Side-chain substitutions in a minibinder against a muconolactone isomerase domain protein

The target was a bacterial muconolactone isomerase domain-containing protein.

Target sequence: MQFLTLTRRQTDSFAGAEFAARMDEEVEQARALYGQGFIRQIWHRCDVEGACILIEADCEANVREKLNTLPLFQAGMLDVSIIPLKPYAGFSAQRAPERVAATRRVSRA

Starting binder sequence: SKKEIREEIEYNKSQIYDLLDEYEVYEVKNYGNPGGEFNARKASFKSEVAAHDKKIAILKALL

This is the structural model for those sequences.
Amino acid sequence: MQFLTLTRRQTDSFAGAEFAARMDEEVEQARALYGQGFIRQIWHRCDVEGACILIEADCEANVREKLNTLPLFQAGMLDVSIIPLKPYAGFSAQRAPERVAATRRVSRA
Amino acid sequence: SKKEIREEIEYNKSQIYDLLDEYEVYEVKNYGNPGGEFNARKASFKSEVAAHDKKIAILKALL
């Protein structure tokens, strides 16, 4: 199952030094989670100071458990939203043959 | 003015974010290869961040 995690750095609550102190371990652990197949991709966000993380996990509890192995998550330095995803149905279904338009009924409100 | 102080705080925060992103690239390129040059860059990065943190603290005290 896939999840989209949105993070925003709590820069009003934490000094730059607190982020800097955790940077090496954050990168190292993020790379480990990527190698495990838990993290599939991370993007830096252009709208706020934060990240967008594509995750493969069984459930939200597992998402939270493994994200809490990251120093910034452990320290509560991020505002975190977790969004469960399912496949877009329009890519997995074979398109039905198009019917003649004269036989279609228009729905009415 | 308090508006000008708040704007200067936000500018110093944006400089910290740029430094964090720059160092992230540097850390990845040098991962697993600790040495004097790598440690010197890490120290200078932390010093630059600390300078902005100090300026933010001074500015916040004026609000």
């Amino acid at each position: 199952m896939q999840f989209l995690t949105l993070t925003r750095r709590q820069t009003d609550s934490f000094a730059g030094a607190e982020f800097a102190a955790r940077m090496d371990e954050e990168v190292e652990q993020a790379r480990a989670l990527y190698g495990q197949g838990f993290i599939r991709q991370i993007w830096h966000r252009c709208d706020v100071e934060g990240a967008c993380i594509l995750i493969e996990a069984d459930c939200e509890a597992n998402v939270r458990e493994k994200l809490n192995t990251l120093p910034l998550f452990q320290a509560g330095m991020l505002d975190v939203s977790i969004i469960p995803l399912k496949p877009y149905a329009g890519f997995s279904a074979q398109r039905a043959p198009e019917r003649v338009a004269a036989t279609r009924r228009v729905s009415r409100a | 003015s308090k508006k000008e102080i708040r704007e200067e705080i936000e500018y110093n925060k944006s400089q910290i974010y740029d430094l964090l992103d720059e160092y992230e690239v540097y850390e990845v390129k040098n991962y697993g290869n600790p040495g004097g040059e790598f440690n010197a860059r890490k120290a200078s990065f932390k010093s630059e961040v600390a300078a902005h943190d100090k300026k933010i603290a001074i500015l916040k005290a004026l609000l």

All structures and binding outcomes here came from computation, and none was measured.

When aspartate 53 to leucine was introduced into the starting binder, predicted binding was greatly weakened. Asp53, on the binder's second helix, had rested against target Ala15 and Gly16 and hydrogen-bonded to the backbone of Gly16 and Ala17. A target helix begins there, and the exposed NH groups at such a spot generally suit a carboxylate. Leucine cannot accept those bonds, and the mutant could not be placed reliably on the target. The starting design remained the current lead.

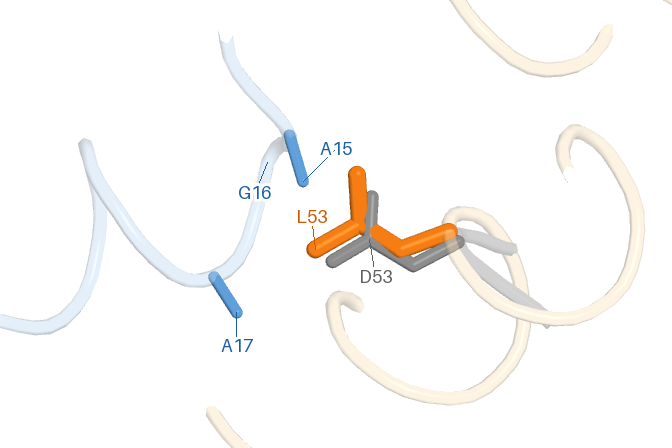
Aspartate 53 to leucine, laid onto the earlier design's pose, with the old side chain in gray, the new one in orange and target Ala15, Gly16 and Ala17 in blue. Throughout, dashed lines are the polar contacts of just the one model drawn; the text follows the consensus of the predictions, so the two can differ.

Changing tyrosine 23 to histidine, on the binder's first helix, improved predicted binding. The tyrosine had leaned on target Met23 and Asp24 and hydrogen-bonded to Asp24. Histidine kept only the hydrogen bond. A smaller polar ring may sit more comfortably beside that acid, though the contacts alone did not explain the gain. This mutant became the current lead.

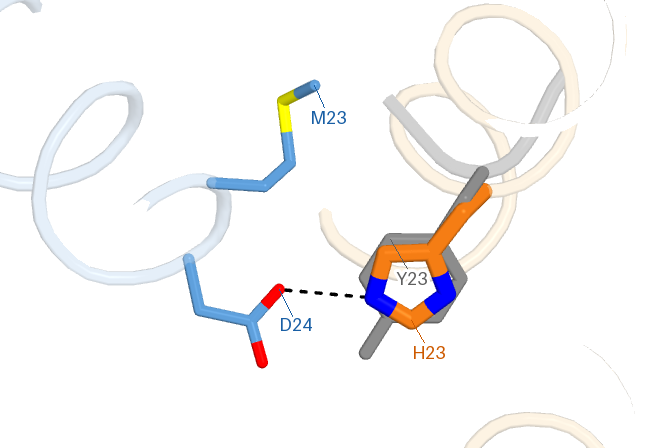
Tyrosine 23 to histidine, beside target Met23 and Asp24.

Tyrosine 17 to alanine yielded a binder predicted to grip the target far more firmly than the current lead. On the first helix, the tyrosine had touched target Arg9, Thr11, Phe19 and Glu49, whereas alanine reached only Glu49. The large ring had probably been crowding this patch, a reminder that a contact need not be favorable. Binder Ala17 was carried forward along with His23.

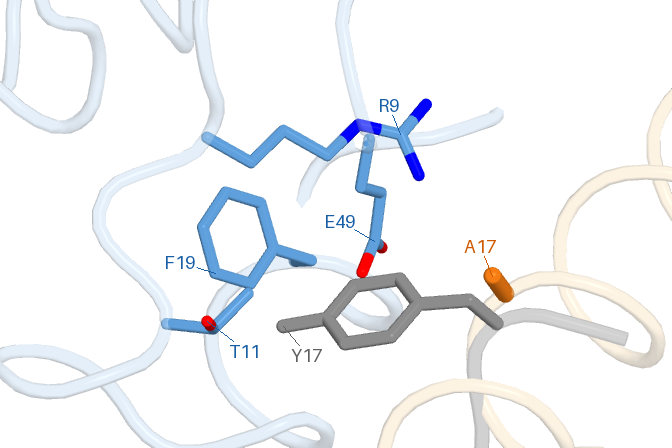
Tyrosine 17 to alanine, with target Arg9, Thr11, Phe19 and Glu49.

When the binder took on glutamate 24 to phenylalanine, the result was a large loss of predicted binding. This first-helix position traded a hydrogen bond to target His44 for packing against Met23, Val27 and His44. Its neighbors shifted too: binder Asp21 gained a salt bridge to target Arg9, while binder His23 lost its hydrogen bond to target Asp24. The bulky ring may have forced the helix to sit differently, and it was not kept.

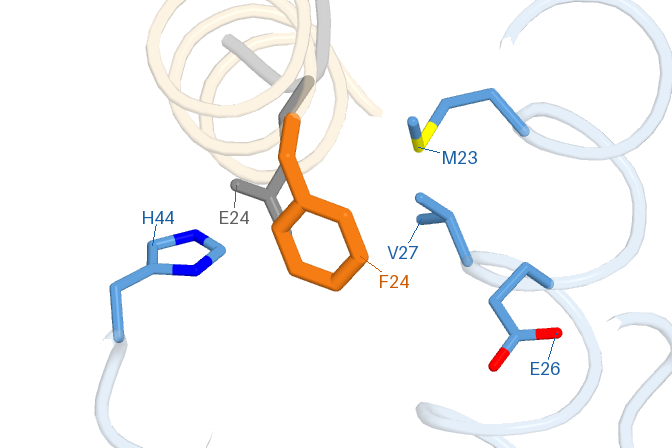
Glutamate 24 to phenylalanine, near target Met23, Glu26, Val27 and His44.

With glutamate 27 to tyrosine in place, the binder was predicted to bind better. The glutamate, on the first helix, had held a negative charge close to target Asp24 and Glu28. Tyrosine lay against target Asp24, Val27 and Glu28 and hydrogen-bonded to Glu28, which also gained a hydrogen bond from Tyr31 in the binder's loop. Charge relief and broader packing could both have helped, even though binder His23 lost contact with target Met23. Tyr27 joined the current lead.

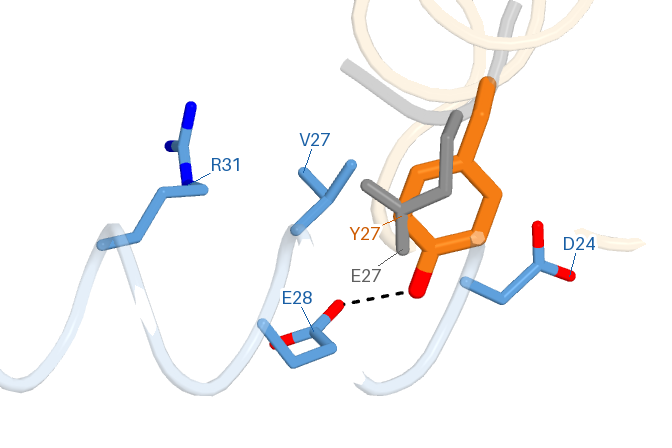
Glutamate 27 to tyrosine, with target Asp24, Val27, Glu28 and Arg31.

When lysine 60 to arginine was introduced, predicted binding was essentially unchanged. Near the end of the second helix, the lysine had only grazed target Asp12. Arginine formed a salt bridge with it and a hydrogen bond to the backbone of target Thr11. Such polar contacts compete with water, which may be why they added so little. The current lead kept Lys60.

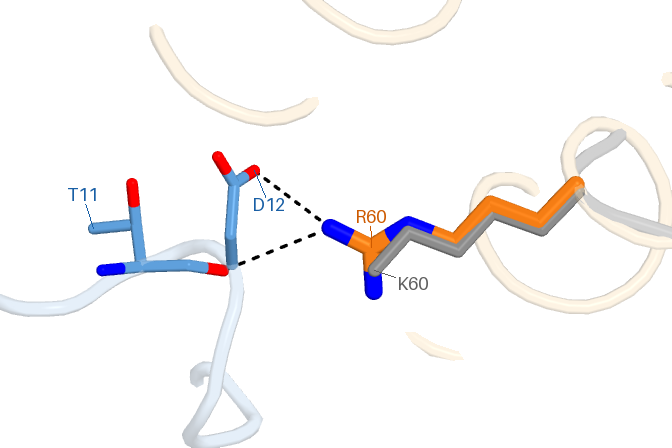
Lysine 60 to arginine, beside target Thr11 and Asp12.

The glutamate 24 to threonine mutant did essentially nothing to modelled binding. It gave up the hydrogen bond to target His44 and touched Val27 instead. Elsewhere, binder Lys60 gained a bond to the backbone of target Asp12, while binder Tyr27 lost contact with target Val27 and binder Tyr31 lost its bond to target Glu28. The His44 bond therefore looked replaceable, but the current lead retained Glu24.

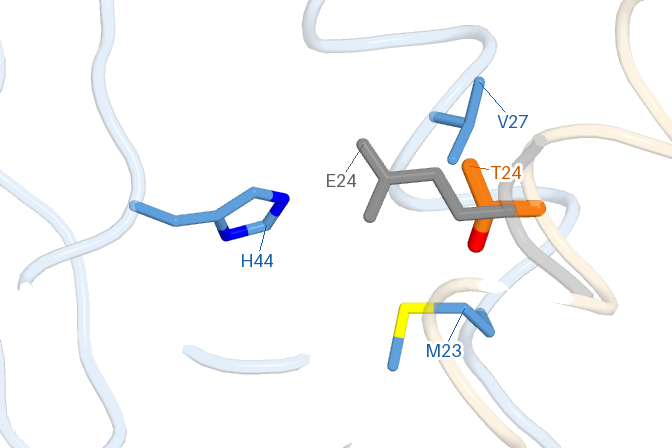
Glutamate 24 to threonine, with target Met23, Val27 and His44.

Lysine 42 to arginine gave a binder expected to hold the target about as firmly as the current lead. Either side chain reached from the second helix to form a salt bridge with target Asp24, so the two positive groups appeared interchangeable. A new contact between binder Val49 and target Ala20 brought no evident benefit, and Lys42 stayed.

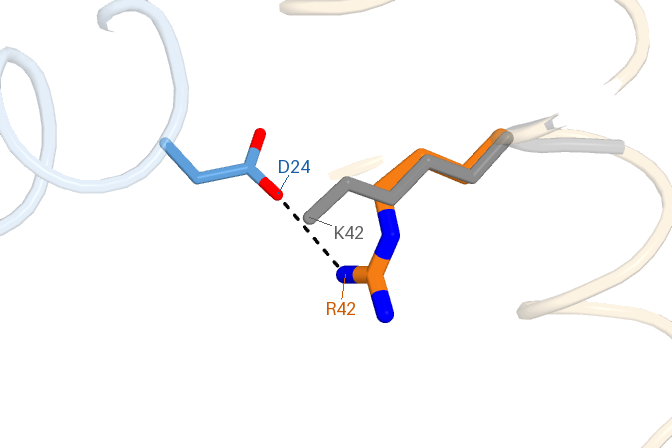
Lysine 42 to arginine, next to target Asp24.

Giving the binder lysine 46 to threonine resulted in no real change in predicted binding. This second-helix lysine had merely brushed target Ala20, and threonine made no consistent contact with the target. The position seemed to lie at the fringe of the interface, with little to lose. The substitution was not carried forward.

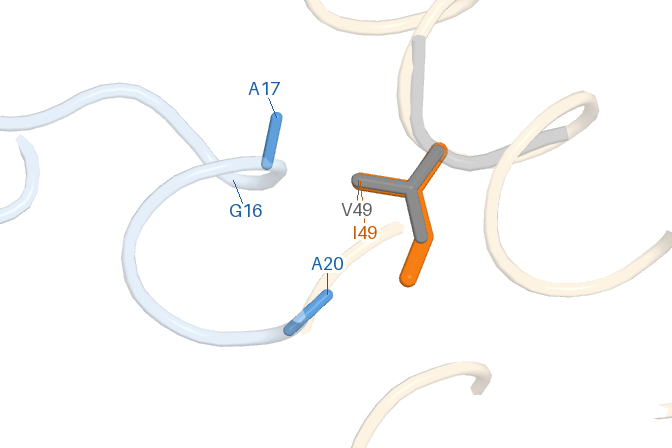
Lysine 46 to threonine, near target Ala20.

With aspartate 53 to asparagine in place, the binder was predicted to bind far worse, and no dependable bound arrangement emerged. Asparagine is nearly the same size and shape as aspartate, but it is neutral and swaps an acceptor oxygen for an NH2 group. This suggested that the backbone of target Gly16 and Ala17 needed the charged carboxylate itself. Asp53 was retained.

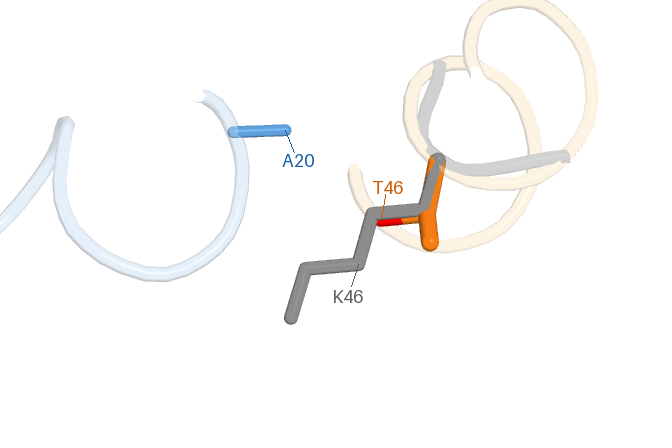
Aspartate 53 to asparagine, with target Ala15, Gly16 and Ala17.

Introducing tyrosine 27 to asparagine into the current lead weakened predicted binding. Asparagine hydrogen-bonded to target Asp24, but it gave up the ring's contacts with Asp24, Val27 and Glu28, along with the bond to Glu28. Binder His23 regained its contact with target Met23. A small polar group apparently could not stand in for a broad aromatic face, so Tyr27 stayed.

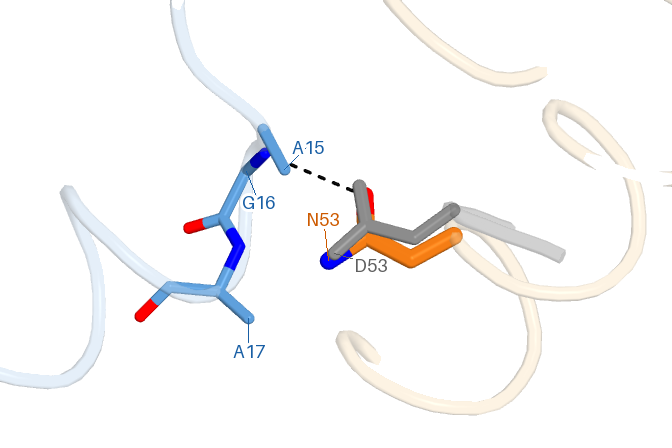
Tyrosine 27 to asparagine, beside target Asp24, Val27 and Glu28.

The aspartate 53 to methionine mutant sharply reduced predicted binding, and its position on the target was left uncertain. Methionine is flexible, but it is longer and largely nonpolar. It presumably had no good replacement for the aspartate's hydrogen bonds to the backbone of target Gly16 and Ala17. The current lead was unchanged.

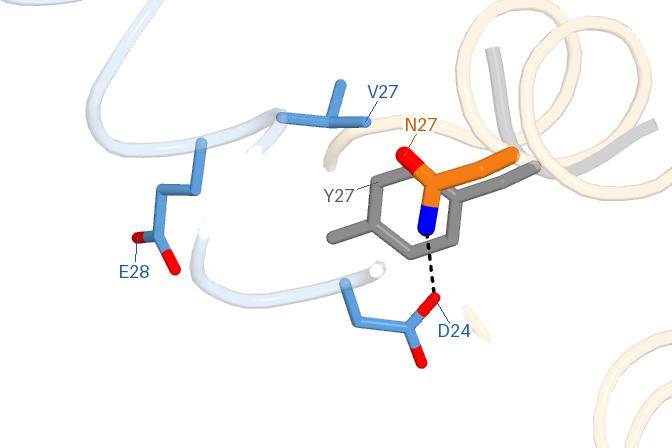
Aspartate 53 to methionine, near target Ala15, Gly16 and Ala17.

Leucine 20 to lysine yielded a binder with a much weaker predicted grip. On the first helix, the leucine had nestled against a nonpolar patch formed by target Phe19, Ala20 and Met23. Of these, lysine kept only Met23, and although it made a salt bridge with target Glu49, it also brought its charge close to Arg9. Lost hydrophobic contact and added repulsion likely outweighed the new ion pair. Leu20 was kept.

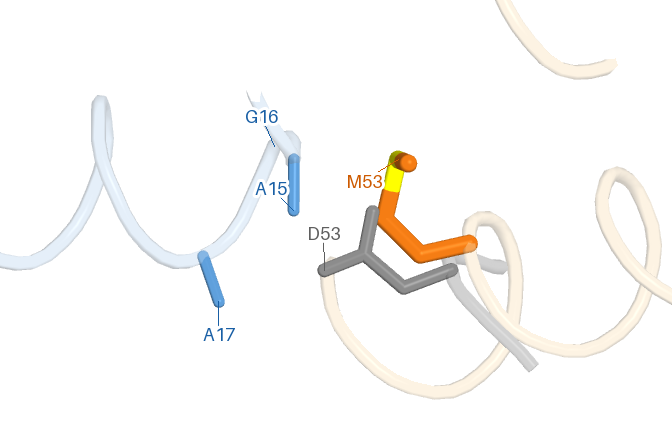
Leucine 20 to lysine, with target Arg9, Phe19, Ala20, Met23 and Glu49.

When the binder took on tyrosine 27 to phenylalanine, computed binding stayed about the same. Phenylalanine preserved the contacts with target Asp24, Val27 and Glu28 and lacked only the hydrogen bond to Glu28. Taken with the asparagine mutant, this pointed to the ring as the useful part and the hydroxyl as optional. The current lead continued with Tyr27.

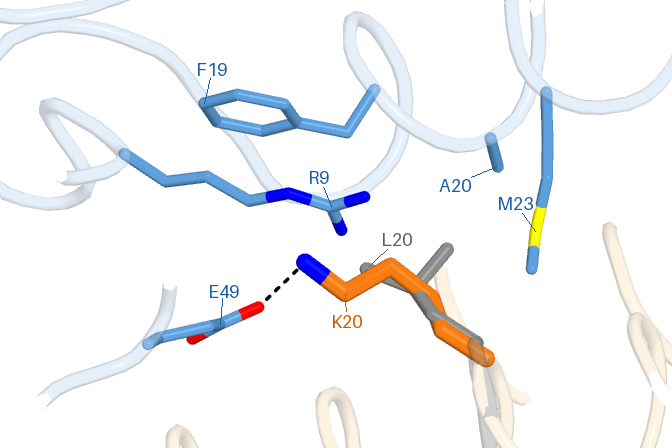
Tyrosine 27 to phenylalanine, with target Asp24, Val27 and Glu28.

With alanine 17 to isoleucine in place, the binder was expected to bind far worse. Both side chains touched target Glu49, so the contacts did not account for the drop. Since tyrosine had also done much worse than alanine here, the simplest inference was that the target left room for only a small residue. The binder kept Ala17.

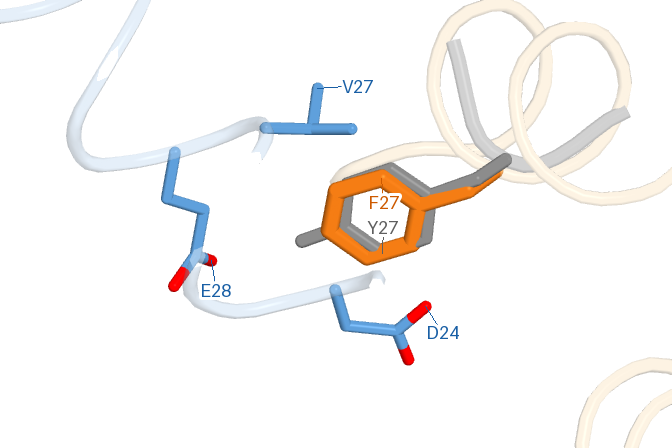
Alanine 17 to isoleucine, near target Arg9, Thr11 and Glu49.

When valine 49 to tyrosine was introduced, modelled binding weakened. The tyrosine touched target Ala20 in place of Gly16, and binder Phe45 lost its own contact with Ala20. Binder His23 picked up target Met23 and binder Lys60 bonded to the backbone of target Asp12, without making up the difference. As with isoleucine, extra bulk seemed to displace Phe45, and Val49 remained.

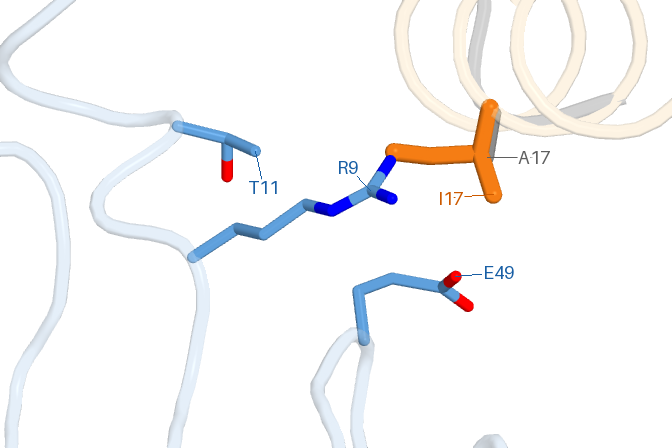
Valine 49 to tyrosine, beside target Gly16, Ala17 and Ala20.

Changing isoleucine 16 to histidine greatly reduced predicted binding. Both residues reached from the first helix to target Gly16, and binder Val49 gained a contact with target Ala20, so the contacts offered no clear cause. Glycine leaves a flat stretch of backbone exposed, which an aliphatic side chain may cover better than a polar ring. Ile16 stayed in the current lead.

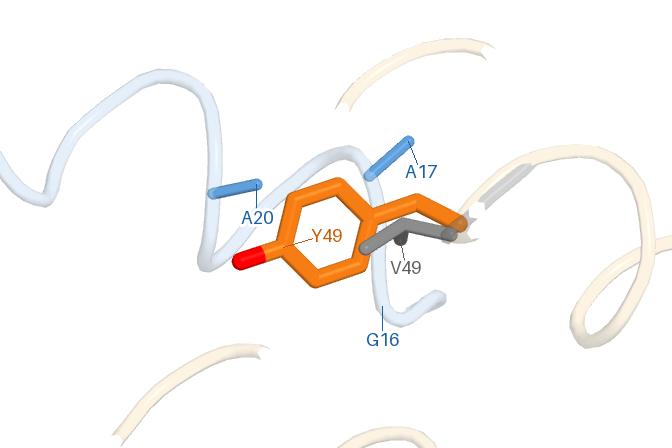
Isoleucine 16 to histidine, next to target Gly16.

Aspartate 53 to glutamate produced a binder predicted to hold on far less firmly, with no trustworthy placement on the target. The charge was preserved, but the extra methylene probably carried it past the spot where it could bond to the backbone of target Gly16 and Ala17. Length thus appeared to matter as well as charge, and the substitution was dropped.

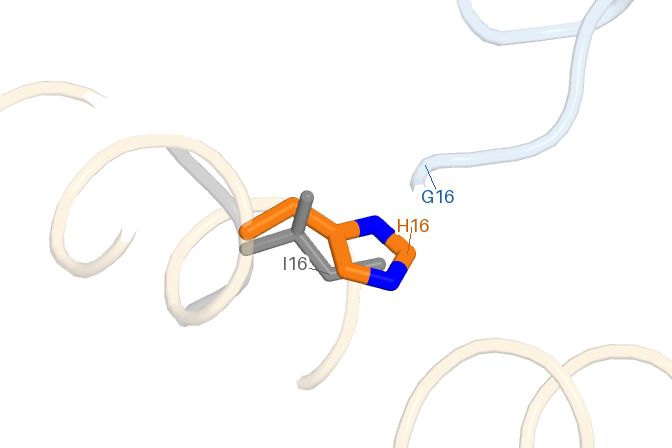
Aspartate 53 to glutamate, with target Ala15, Gly16 and Ala17.

One comparison belongs earlier in the series, directly after lysine 46 to threonine, and was made against the same current lead. When the binder took on valine 49 to isoleucine, predicted binding fell. Both second-helix side chains touched target Gly16, but binder Phe45 lost target Ala20 while binder His23 gained target Met23. The added carbon may have nudged the helix away, and Val49 was kept.

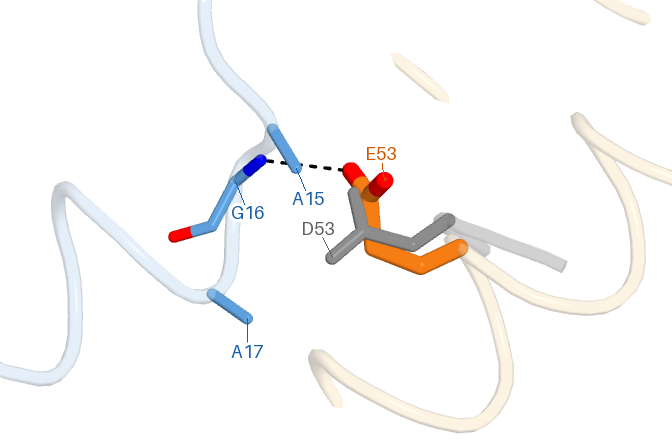
Valine 49 to isoleucine, near target Gly16, Ala17 and Ala20.

The best design overall combined tyrosine 23 to histidine, tyrosine 17 to alanine and glutamate 27 to tyrosine. It was predicted to bind far better than the start, with a confidently modelled interface.

Final binder sequence: SKKEIREEIEYNKSQIADLLDEHEVYYVKNYGNPGGEFNARKASFKSEVAAHDKKIAILKALL

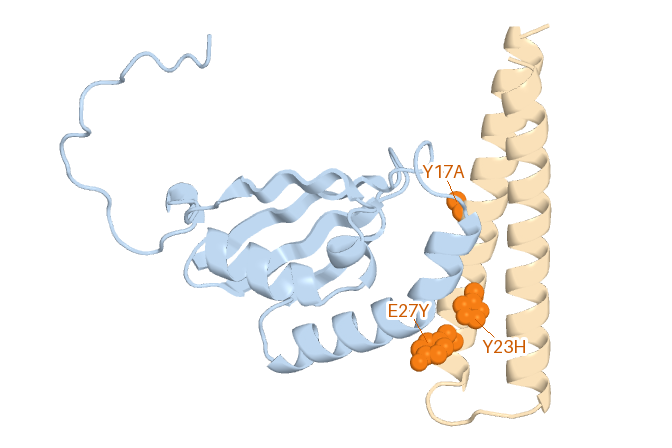
The whole final complex, with the target in pale blue, the binder in pale orange and the side chains that differ from the start as orange spheres.

The predictions favored a binder with aspartate at position 53, facing the backbone at the start of a target helix, and no replacement tried there was tolerated. They also favored aliphatic Ile16 and Leu20 over target Gly16, Phe19, Ala20 and Met23, a small residue at binder position 17, and nothing larger than valine at 49. Along the acidic stretch at target Asp24 and Glu28, they preferred histidine to tyrosine at binder position 23 and an aromatic ring at 27, with either lysine or arginine serving at 42. The changes at binder positions 46 and 60 mattered little. The things to avoid on the binder were bulk at 17, 24 or 49, histidine at 16, lysine at 20, and an acid or a small amide at 27.